# Fitting a minibinder to GDP-mannose pyrophosphatase

An arginine sits on a helix of this target, with a glutamate one turn away and two more in a nearby loop. This patch of mixed charge belongs to GDP-mannose pyrophosphatase from an unclassified Candidatus Omnitrophota bacterium, and a 63-residue minibinder is modelled against it. Every structure and binding effect here comes from computation, not experiment.

Target sequence: MGSHPVKKISSRVLYRGGAATLRINTYQAPSGHRYRREVIQHPMSVVILPLLPGRRLLLIRQYRHAIGRTIYELPAGTSEPGEAPLPCAKRELAEETGHRAGRWERLCDFYPAPGISTERMVLYRAARVTPLARKVAMDADEIITTEAVTEKEALRMIRSNQILDAKTIVGLLVGLKRVRWS

Starting binder: MKRNEDMTEEDKLRLYIALRKNAKRIGNPALLLKADQAGTSKPKAVYDEASPEDQAAVRRALA

Predicted structure:
């Protein structure tokens, strides 16, 4: 990677939310021209592909306030300060599905929306997924249910627009080493 | 609460989650950071250093 073609001149907080901070940044192009961009400063997140026996996997259904809909997603969540990616993934799987996994594999990192957000996601594949012997407390504001589906069913759900969430599509296609596309 | 050497990986995970939830509930960001830095590796150390009130709250969450 070479030089950075633009310089960030200033950054101002417009709003501090729970997980995300909205900023307005001023940049300068190599020409000297200055311009502004809205940026959502967001911590690192994880997304987990939790594999079950019988070529099945866990999905969640989660209400998403921004779009006003409940949609299918892989378990996922935002890290806290000081929280490493793997402990975060273990915690999110437990909190959202009541499951643990015996084996974890980091598959890739990606930016889900780099045009507006700093969020970077880490994709994990989790195997030997089993219910927790004792459940953990869920956050009261999380509206999440859990559902097991087959790998073939999940891939079909992408094609039929039943799965519309980007990180979930990435996780399924990368993590399942996807069946042949036609 | 089990001694550290008797804790399974699930025990540690559950304790880690309980410590985090208590720290958030009481609005203690220093405790939350301490819990998150320990993660699933050594959550018992964070529990052992906590006040008796915090320990009791965590045990109720694990019950």
């Amino acid at each position: 990677m070479g030089s950075h073609p633009v310089k960030k001149i200033s950054s101002r907080v417009l709003y501090r939310g729970g997980a995300a901070t909205l900023r307005i940044n001023t940049y300068q192009a190599p020409s000297g021209h200055r311009y502004r961009r809205e940026v959502i400063q967001h911590p690192m997140s994880v997304v987990i592909l939790p594999l079950l026996p019988g070529r099945r996997l866990l999905l969640i259904r989660q209400y998403r306030h921004a779009i006003g809909r409940t949609i299918y997603e892989l378990p996922a969540g935002t890290s806290e300060p000081g929280e490493a990616p793997l402990p975060c993934a273990k915690r999110e799987l437990a909190e959202e599905t009541g499951h643990r996994a015996g084996r974890w594999e980091r598959l890739c990192d990606f930016y889900p929306a780099p045009g507006i957000s700093t969020e970077r996601m880490v994709l994990y594949r989790a195997a030997r997924v089993t219910p927790l012997a004792r459940k953990v407390a869920m956050d009261a504001d999380e509206i999440i249910t859990t559902e097991a589906v087959t790998e073939k069913e999940a891939l079909r759900m992408i094609r039929s627009n039943q799965i519309l969430d980007a990180k979930t599509i990435v996780g399924l296609l990368v993590g399942l080493k996807r069946v042949r596309w036609s | 609460m089990k001694r550290n050497e008797d804790m399974t990986e699930e025990d540690k995970l559950r304790l880690y989650i309980a410590l985090r939830k208590n720290a958030k509930r009481i609005g203690n960001p220093a405790l939350l950071l301490k819990a998150d830095q320990a993660g699933t590796s050594k959550p018992k150390a964070v529990y052992d250093e906590a006040s008796p009130e915090d320990q009791a709250a965590v045990r109720r969450a694990l019950a």

Each variant is compared with the parent sequence, the best design so far. All mutations are in the binder.

## Arg20Tyr/Gln37Asn

Arg20, on the binder's first helix, forms a salt bridge with target Glu80 and rests against that central arginine, Arg91. Gln37, on the second helix, grazes target Gly82. Do these mutations weaken binding?

Yes, the prediction is weaker. No reliable pose emerges, but losing the charge that pairs with Glu80 is a plausible cause.

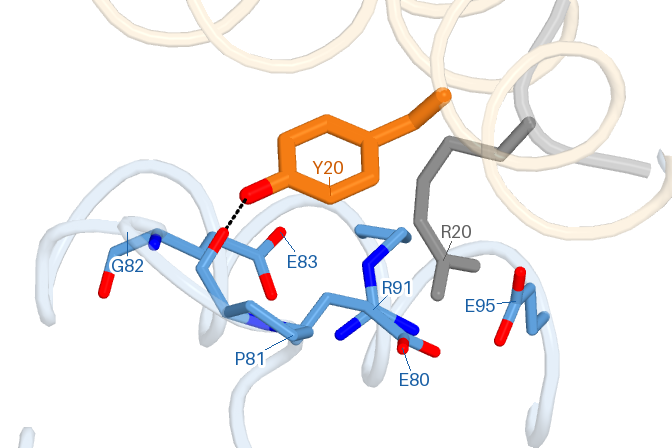
Arg20Tyr near target Glu80, Arg91 and Glu95, with the old side chain gray, the new one orange and target residues blue. Dashes in these pictures mark polar contacts in a single prediction; some don't hold up in repeat predictions, and the text doesn't count them.

## Ile17His/Asp36Asn/Thr40Ile/Leu62Tyr

Ile17 lies against target Arg91 and Val136, and Asp36 against the like-charged target Glu83. Thr40 and Leu62 make only glancing contact. Is this variant worth synthesizing for tighter binding?

No, it is predicted to bind worse. Its placement is uncertain, and the four effects cannot be separated, though polar histidine may suit Ile17's greasy contact poorly.

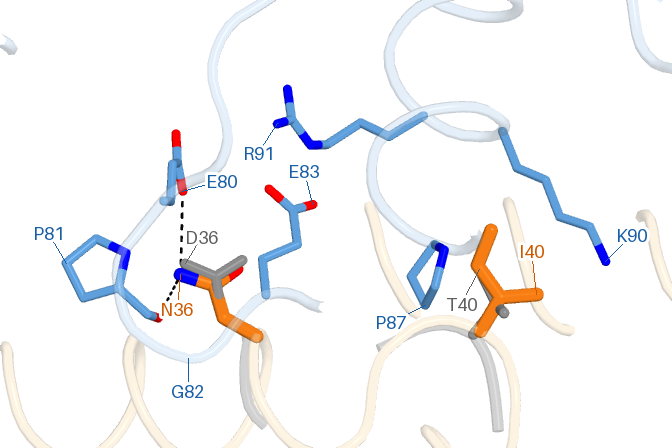
Asp36Asn and Thr40Ile near target Glu83, Pro87 and Lys90.

## Glu10Asp/Ile26Val/Pro29Glu/Asp54Ser

Glu10 touches target Arg100, Leu132 and Ala133, and hydrogen-bonds to the backbone of Ala133 and Arg134. The other three have no steady contact. Does binding rise?

No, it stays about flat in the model. Asp10 gives up the backbone bonds and gains a salt bridge to Arg100, possibly an even trade, though the other mutations may contribute.

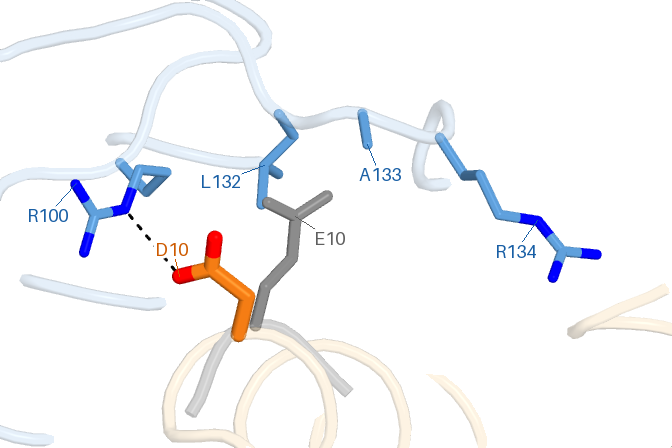
Glu10Asp beside target Arg100, Leu132, Ala133 and Arg134.

## Ile17Phe/Leu33Phe

Ile17 nestles against target Arg91 and Val136, while Leu33 brushes target Pro81 and Gly82. Do two phenylalanines make a weaker binder?

Yes, a far weaker one by prediction, with no trustworthy pose. Both positions stay hydrophobic, so size or shape is the likelier problem.

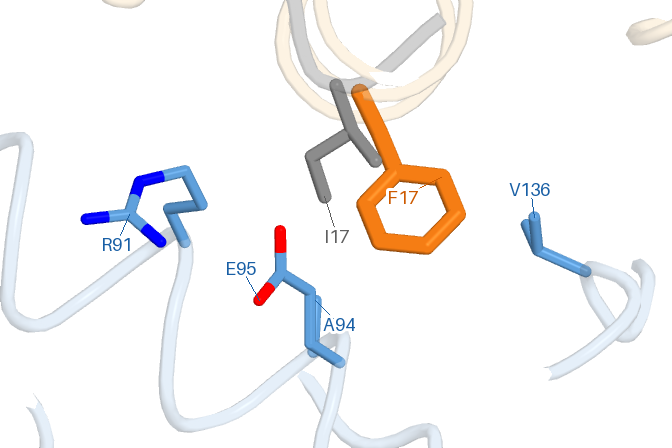
Ile17Phe among target Arg91, Ala94, Glu95 and Val136.

## Glu10Phe/Leu13Tyr/Arg14Gln/Leu62Ser

Glu10 and Arg14 both hydrogen-bond to the backbone of the target loop around Arg134, which Leu62 skims. Leu13 leans on target Lys90. Is this one worth making?

No, computed binding is much worse, and the binder finds no clear placement. Phenylalanine cannot replace Glu10's hydrogen bonds, but any of the four could contribute.

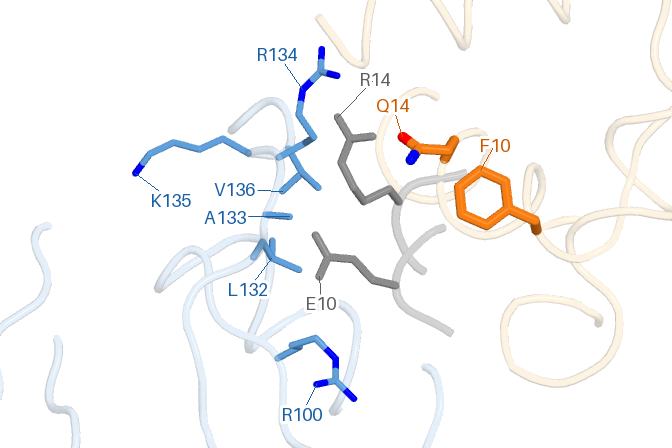
Glu10Phe and Arg14Gln, laid onto the parent's pose, near target Arg100, Arg134 and Lys135.

## Leu13His/Ile17Tyr

Leu13 and Ile17, a helical turn apart, cover target Lys90, Arg91 and Val136. Does binding rise with rings in their place?

No, predicted binding falls sharply, leaving no dependable pose. The hydrocarbon stems of lysine and arginine probably suit aliphatic partners better than polar rings.

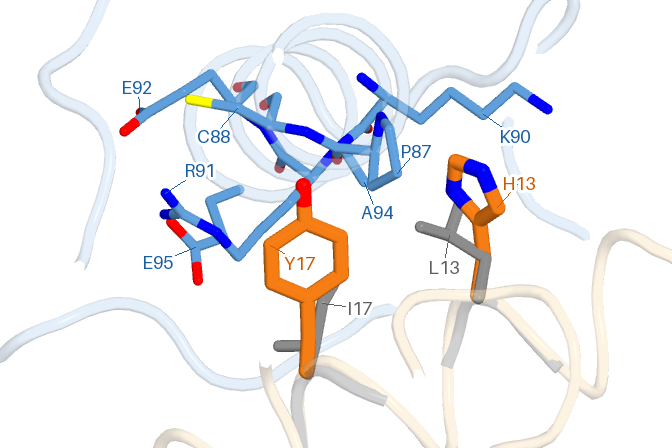
Leu13His and Ile17Tyr, laid onto the parent's pose, facing target Lys90, Arg91 and Ala94.

## Tyr16Asp

Tyr16 hydrogen-bonds to target Glu83 and lays its ring against target Pro87 and Arg91. Does aspartate weaken the binder?

Yes, the predicted loss is large, and this time one mutation is responsible. The pose is unresolved, but aspartate presumably forfeits the ring's packing while bringing negative charge near Glu83.

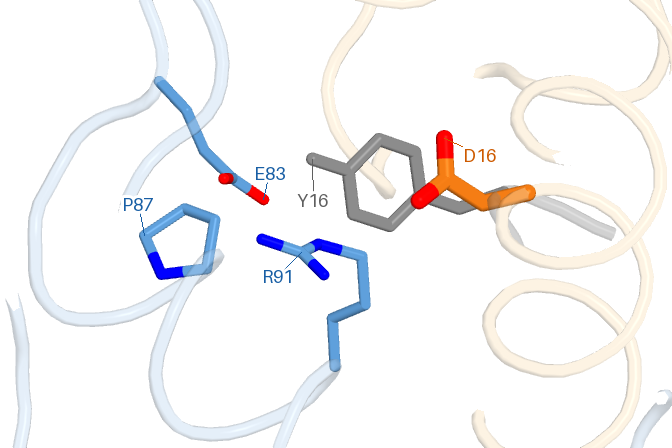
Tyr16Asp near target Glu83, Pro87 and Arg91.

## Glu10Tyr/Leu32Lys/Asp36Ile/Ala63Asp

Glu10 holds the target backbone at Ala133 and Arg134, and Asp36 adjoins target Glu83. Leu32 and Ala63 hardly reach the target. Does this variant merit synthesis?

No, it is expected to bind worse. With no convincing pose the cause stays open, though an aromatic again replaces the acid at position 10.

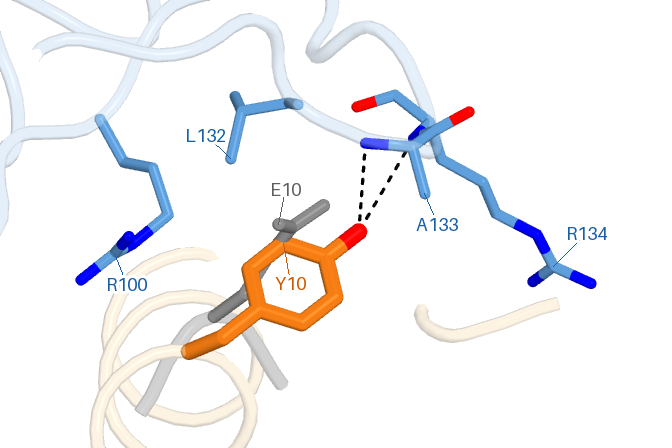
Glu10Tyr beside target Arg100, Leu132, Ala133 and Arg134.

## Glu10Asp

Glu10, which reaches the backbone of target Ala133 and Arg134, is now shortened with no other change. Does binding rise?

Yes, predicted binding rises, and this becomes the parent sequence. Asp10 forms a salt bridge with target Arg100, which may outweigh losing the backbone bonds and the bridge from binder Lys24 to target Glu80. The three earlier companion mutations apparently masked this gain.

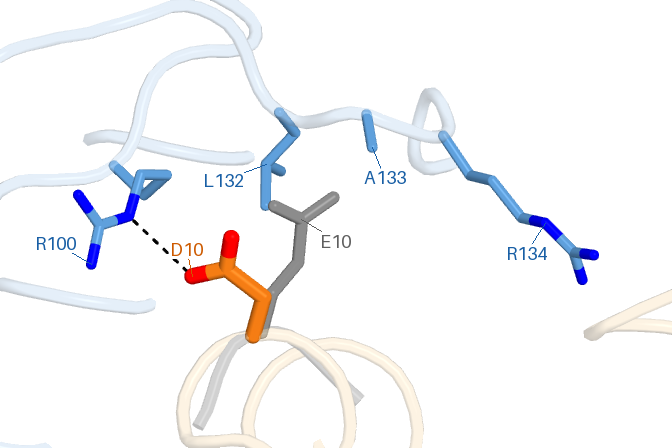
Glu10Asp with target Arg100 and the Leu132 to Arg134 loop.

## Arg14Phe/Thr40Val

Arg14 rests on target Arg134 despite their shared charge, and Thr40 lightly touches target Pro87 and Lys90. Does this hydrophobic pair weaken binding?

Yes, the modelled drop is steep, and no firm pose remains. A rigid ring may fit poorly at 14, or Thr40's hydroxyl may matter.

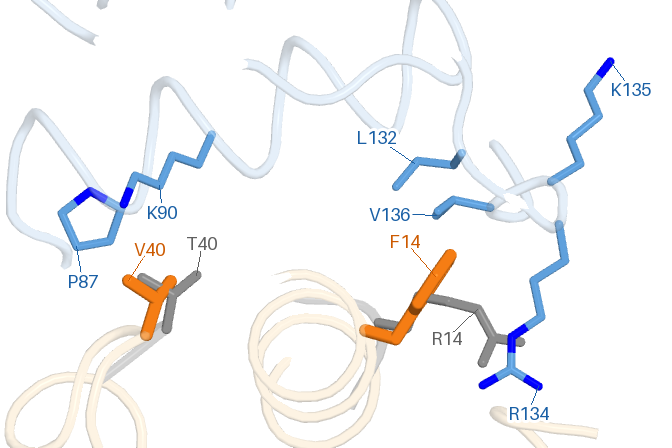
Arg14Phe and Thr40Val with target Arg134, Pro87 and Lys90.

## Asp10Glu/Asp36Asn

Asp10 pairs with target Arg100, while Asp36 presses against two target acids, Glu80 and Glu83. Is this variant worth synthesizing?

Yes, likely so: it is predicted to bind better and becomes the parent sequence. Glu10 recovers its backbone bonds, and binder Lys24 regains target Glu80. Asn36 hydrogen-bonds to the backbone of target Pro81 and contacts Gly82 and Glu83.

Only Asp36Asn now separates this design from the start, so it accounts for the net gain, probably by relieving charge repulsion.

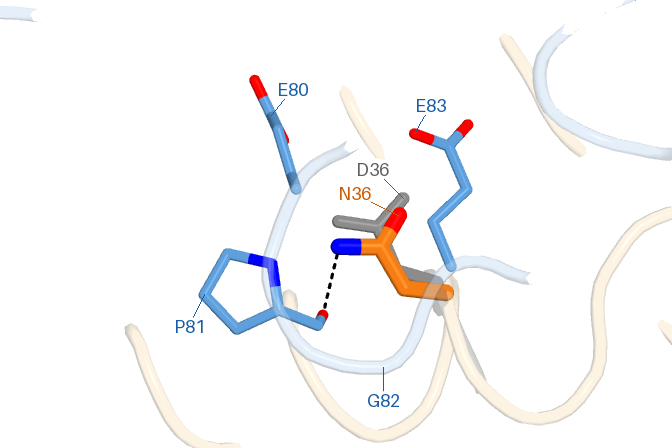
Asp36Asn against the target loop from Glu80 to Glu83.

## Glu49Ala

Glu49, on the binder's third helix, has no lasting contact with the target. Does alanine raise binding?

No, computed binding is essentially unchanged, and the mutation is dropped. Ala49 is also off the interface. A salt bridge appears between binder Lys21 and target Asp139, without evident benefit.

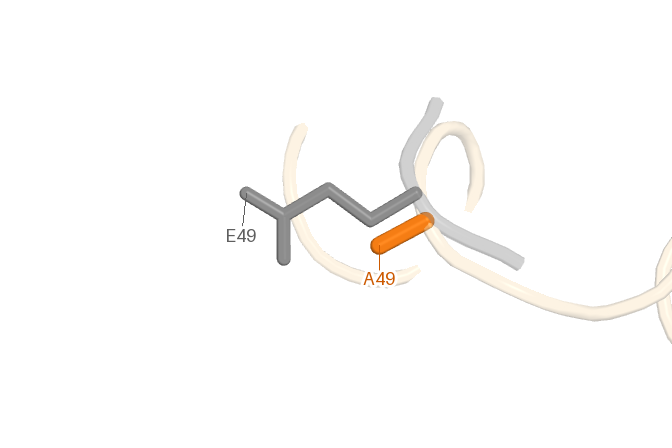
Glu49Ala, with no target residue close enough to draw.

## Asn4Gln/Arg14Val/Lys21Arg/Asn22His

Arg14 lies on target Arg134 and hydrogen-bonds to the backbone of target Lys135. Lys21 only grazes target Ala137 to Asp139, and Asn4 and Asn22 have no steady contact. Is this a weaker binder?

No, it is predicted to be stronger, and all four mutations enter the parent sequence. Val14 still touches Arg134, without the like charge. Arg21 forms a salt bridge with target Glu95 and hydrogen-bonds to Ala137's backbone. Both changes plausibly help, but neither is tested alone.

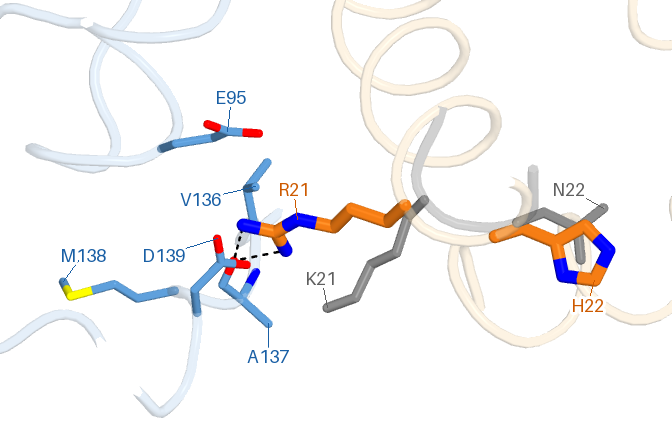
Lys21Arg and Asn22His near target Glu95, Ala137 and Asp139.

## Arg20Ser

Arg20 now bridges target Glu80 and Glu95 while lying against Arg91. Is the serine variant worth making?

No, the model expects worse binding. Ser20 makes no steady contact, and binder Tyr16 and Thr40 both lose their packing against target Pro87. Serine seems too short, and lacks the charge, to hold either glutamate.

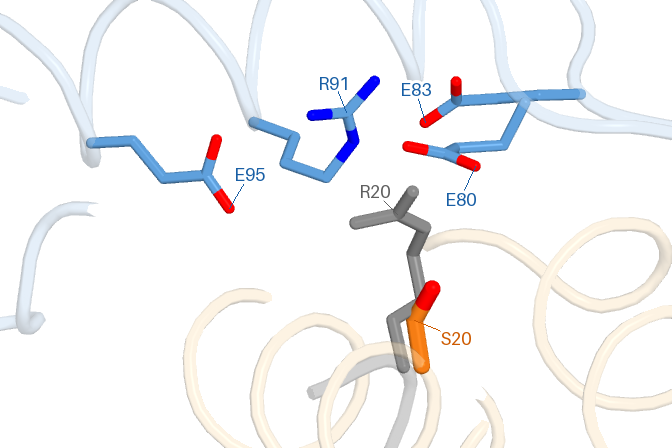
Arg20Ser near target Glu80, Arg91 and Glu95.

## Arg20Lys

Here Arg20, with its links to target Glu80 and Glu95, gives way to another positive residue. Does binding rise?

No, it falls in the prediction. Lys20 keeps Glu80 and Arg91 and picks up target Glu83, but loses Glu95. Charge alone appears insufficient: arginine's broad, forked tip may be what spans Glu80 and Glu95.

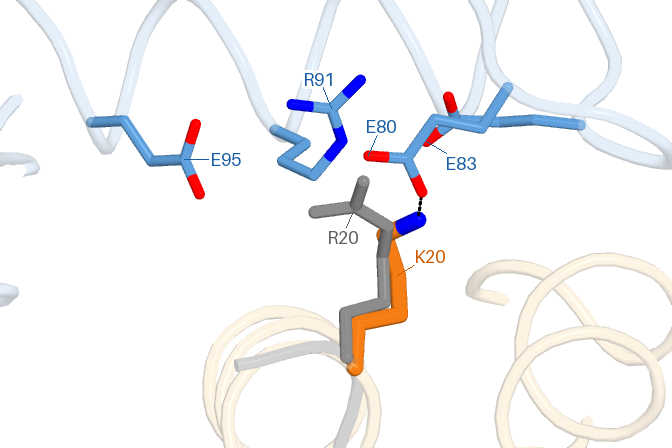
Arg20Lys among target Glu80, Glu83, Arg91 and Glu95.

## Gln37Asn/Thr40Trp

In this parent, Gln37 sits against target Gly82 and Thr40 against target Pro87. Do these mutations weaken binding?

Yes, predicted binding is far weaker. Trp40 reaches both Pro87 and target Lys90, but Asn37 nearly loses Gly82, and binder Tyr16 stops packing against target Glu83. The bulky indole may disturb its neighbours, though the shorter Asn37 could share the blame.

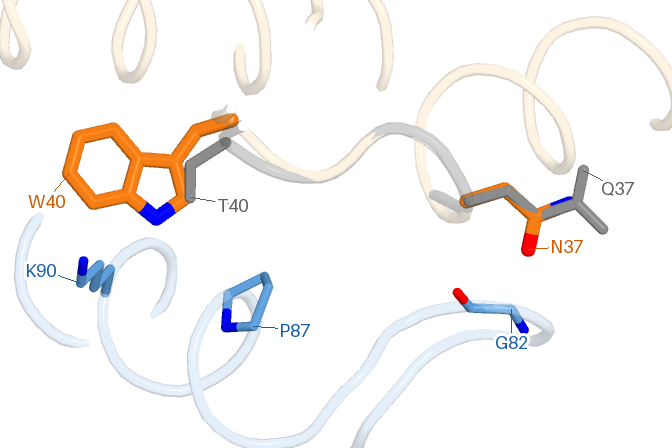
Thr40Trp and Gln37Asn near target Gly82, Pro87 and Lys90.

## What this target wants

The best design carries Asn4Gln/Arg14Val/Lys21Arg/Asn22His/Asp36Asn. It is predicted to bind far better than the start, with a confidently modelled interface.

Final binder: MKRQEDMTEEDKLVLYIALRRHAKRIGNPALLLKANQAGTSKPKAVYDEASPEDQAAVRRALA

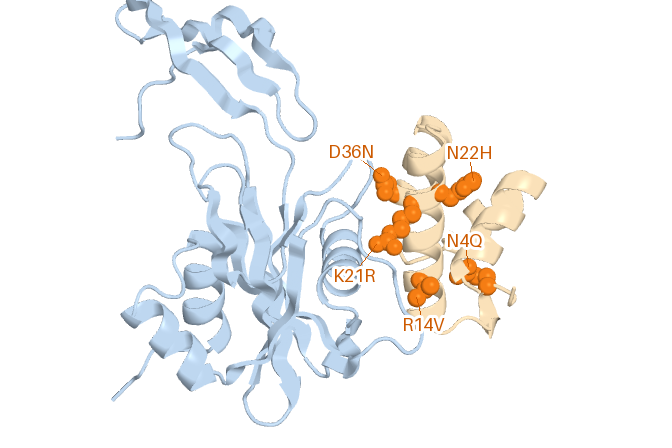
The final complex, with the target pale blue, the binder pale orange and side chains that differ from the start as orange spheres.

The predictions favor an interface carried by the binder's first helix. Tyr16 supplies a ring for target Pro87 and Arg91 and a hydroxyl for Glu83. Arg20 spans target Glu80 and Glu95, flanked by binder Arg21 and Lys24. Position 10 suits an acid: glutamate for the target's loop backbone, or aspartate for its Arg100. On the second helix, neutral, polar Asn36 fits the acidic target loop.

Less certainly, because they changed only alongside other mutations, positions 13, 14 and 17 appear to suit aliphatic side chains.

The predictions argue against an acid at 16 or 36 and against replacing Arg20, even with lysine. Added bulk also calls for caution: every variant placing a new aromatic ring at 10, 13, 14, 17 or 40 is predicted to bind worse.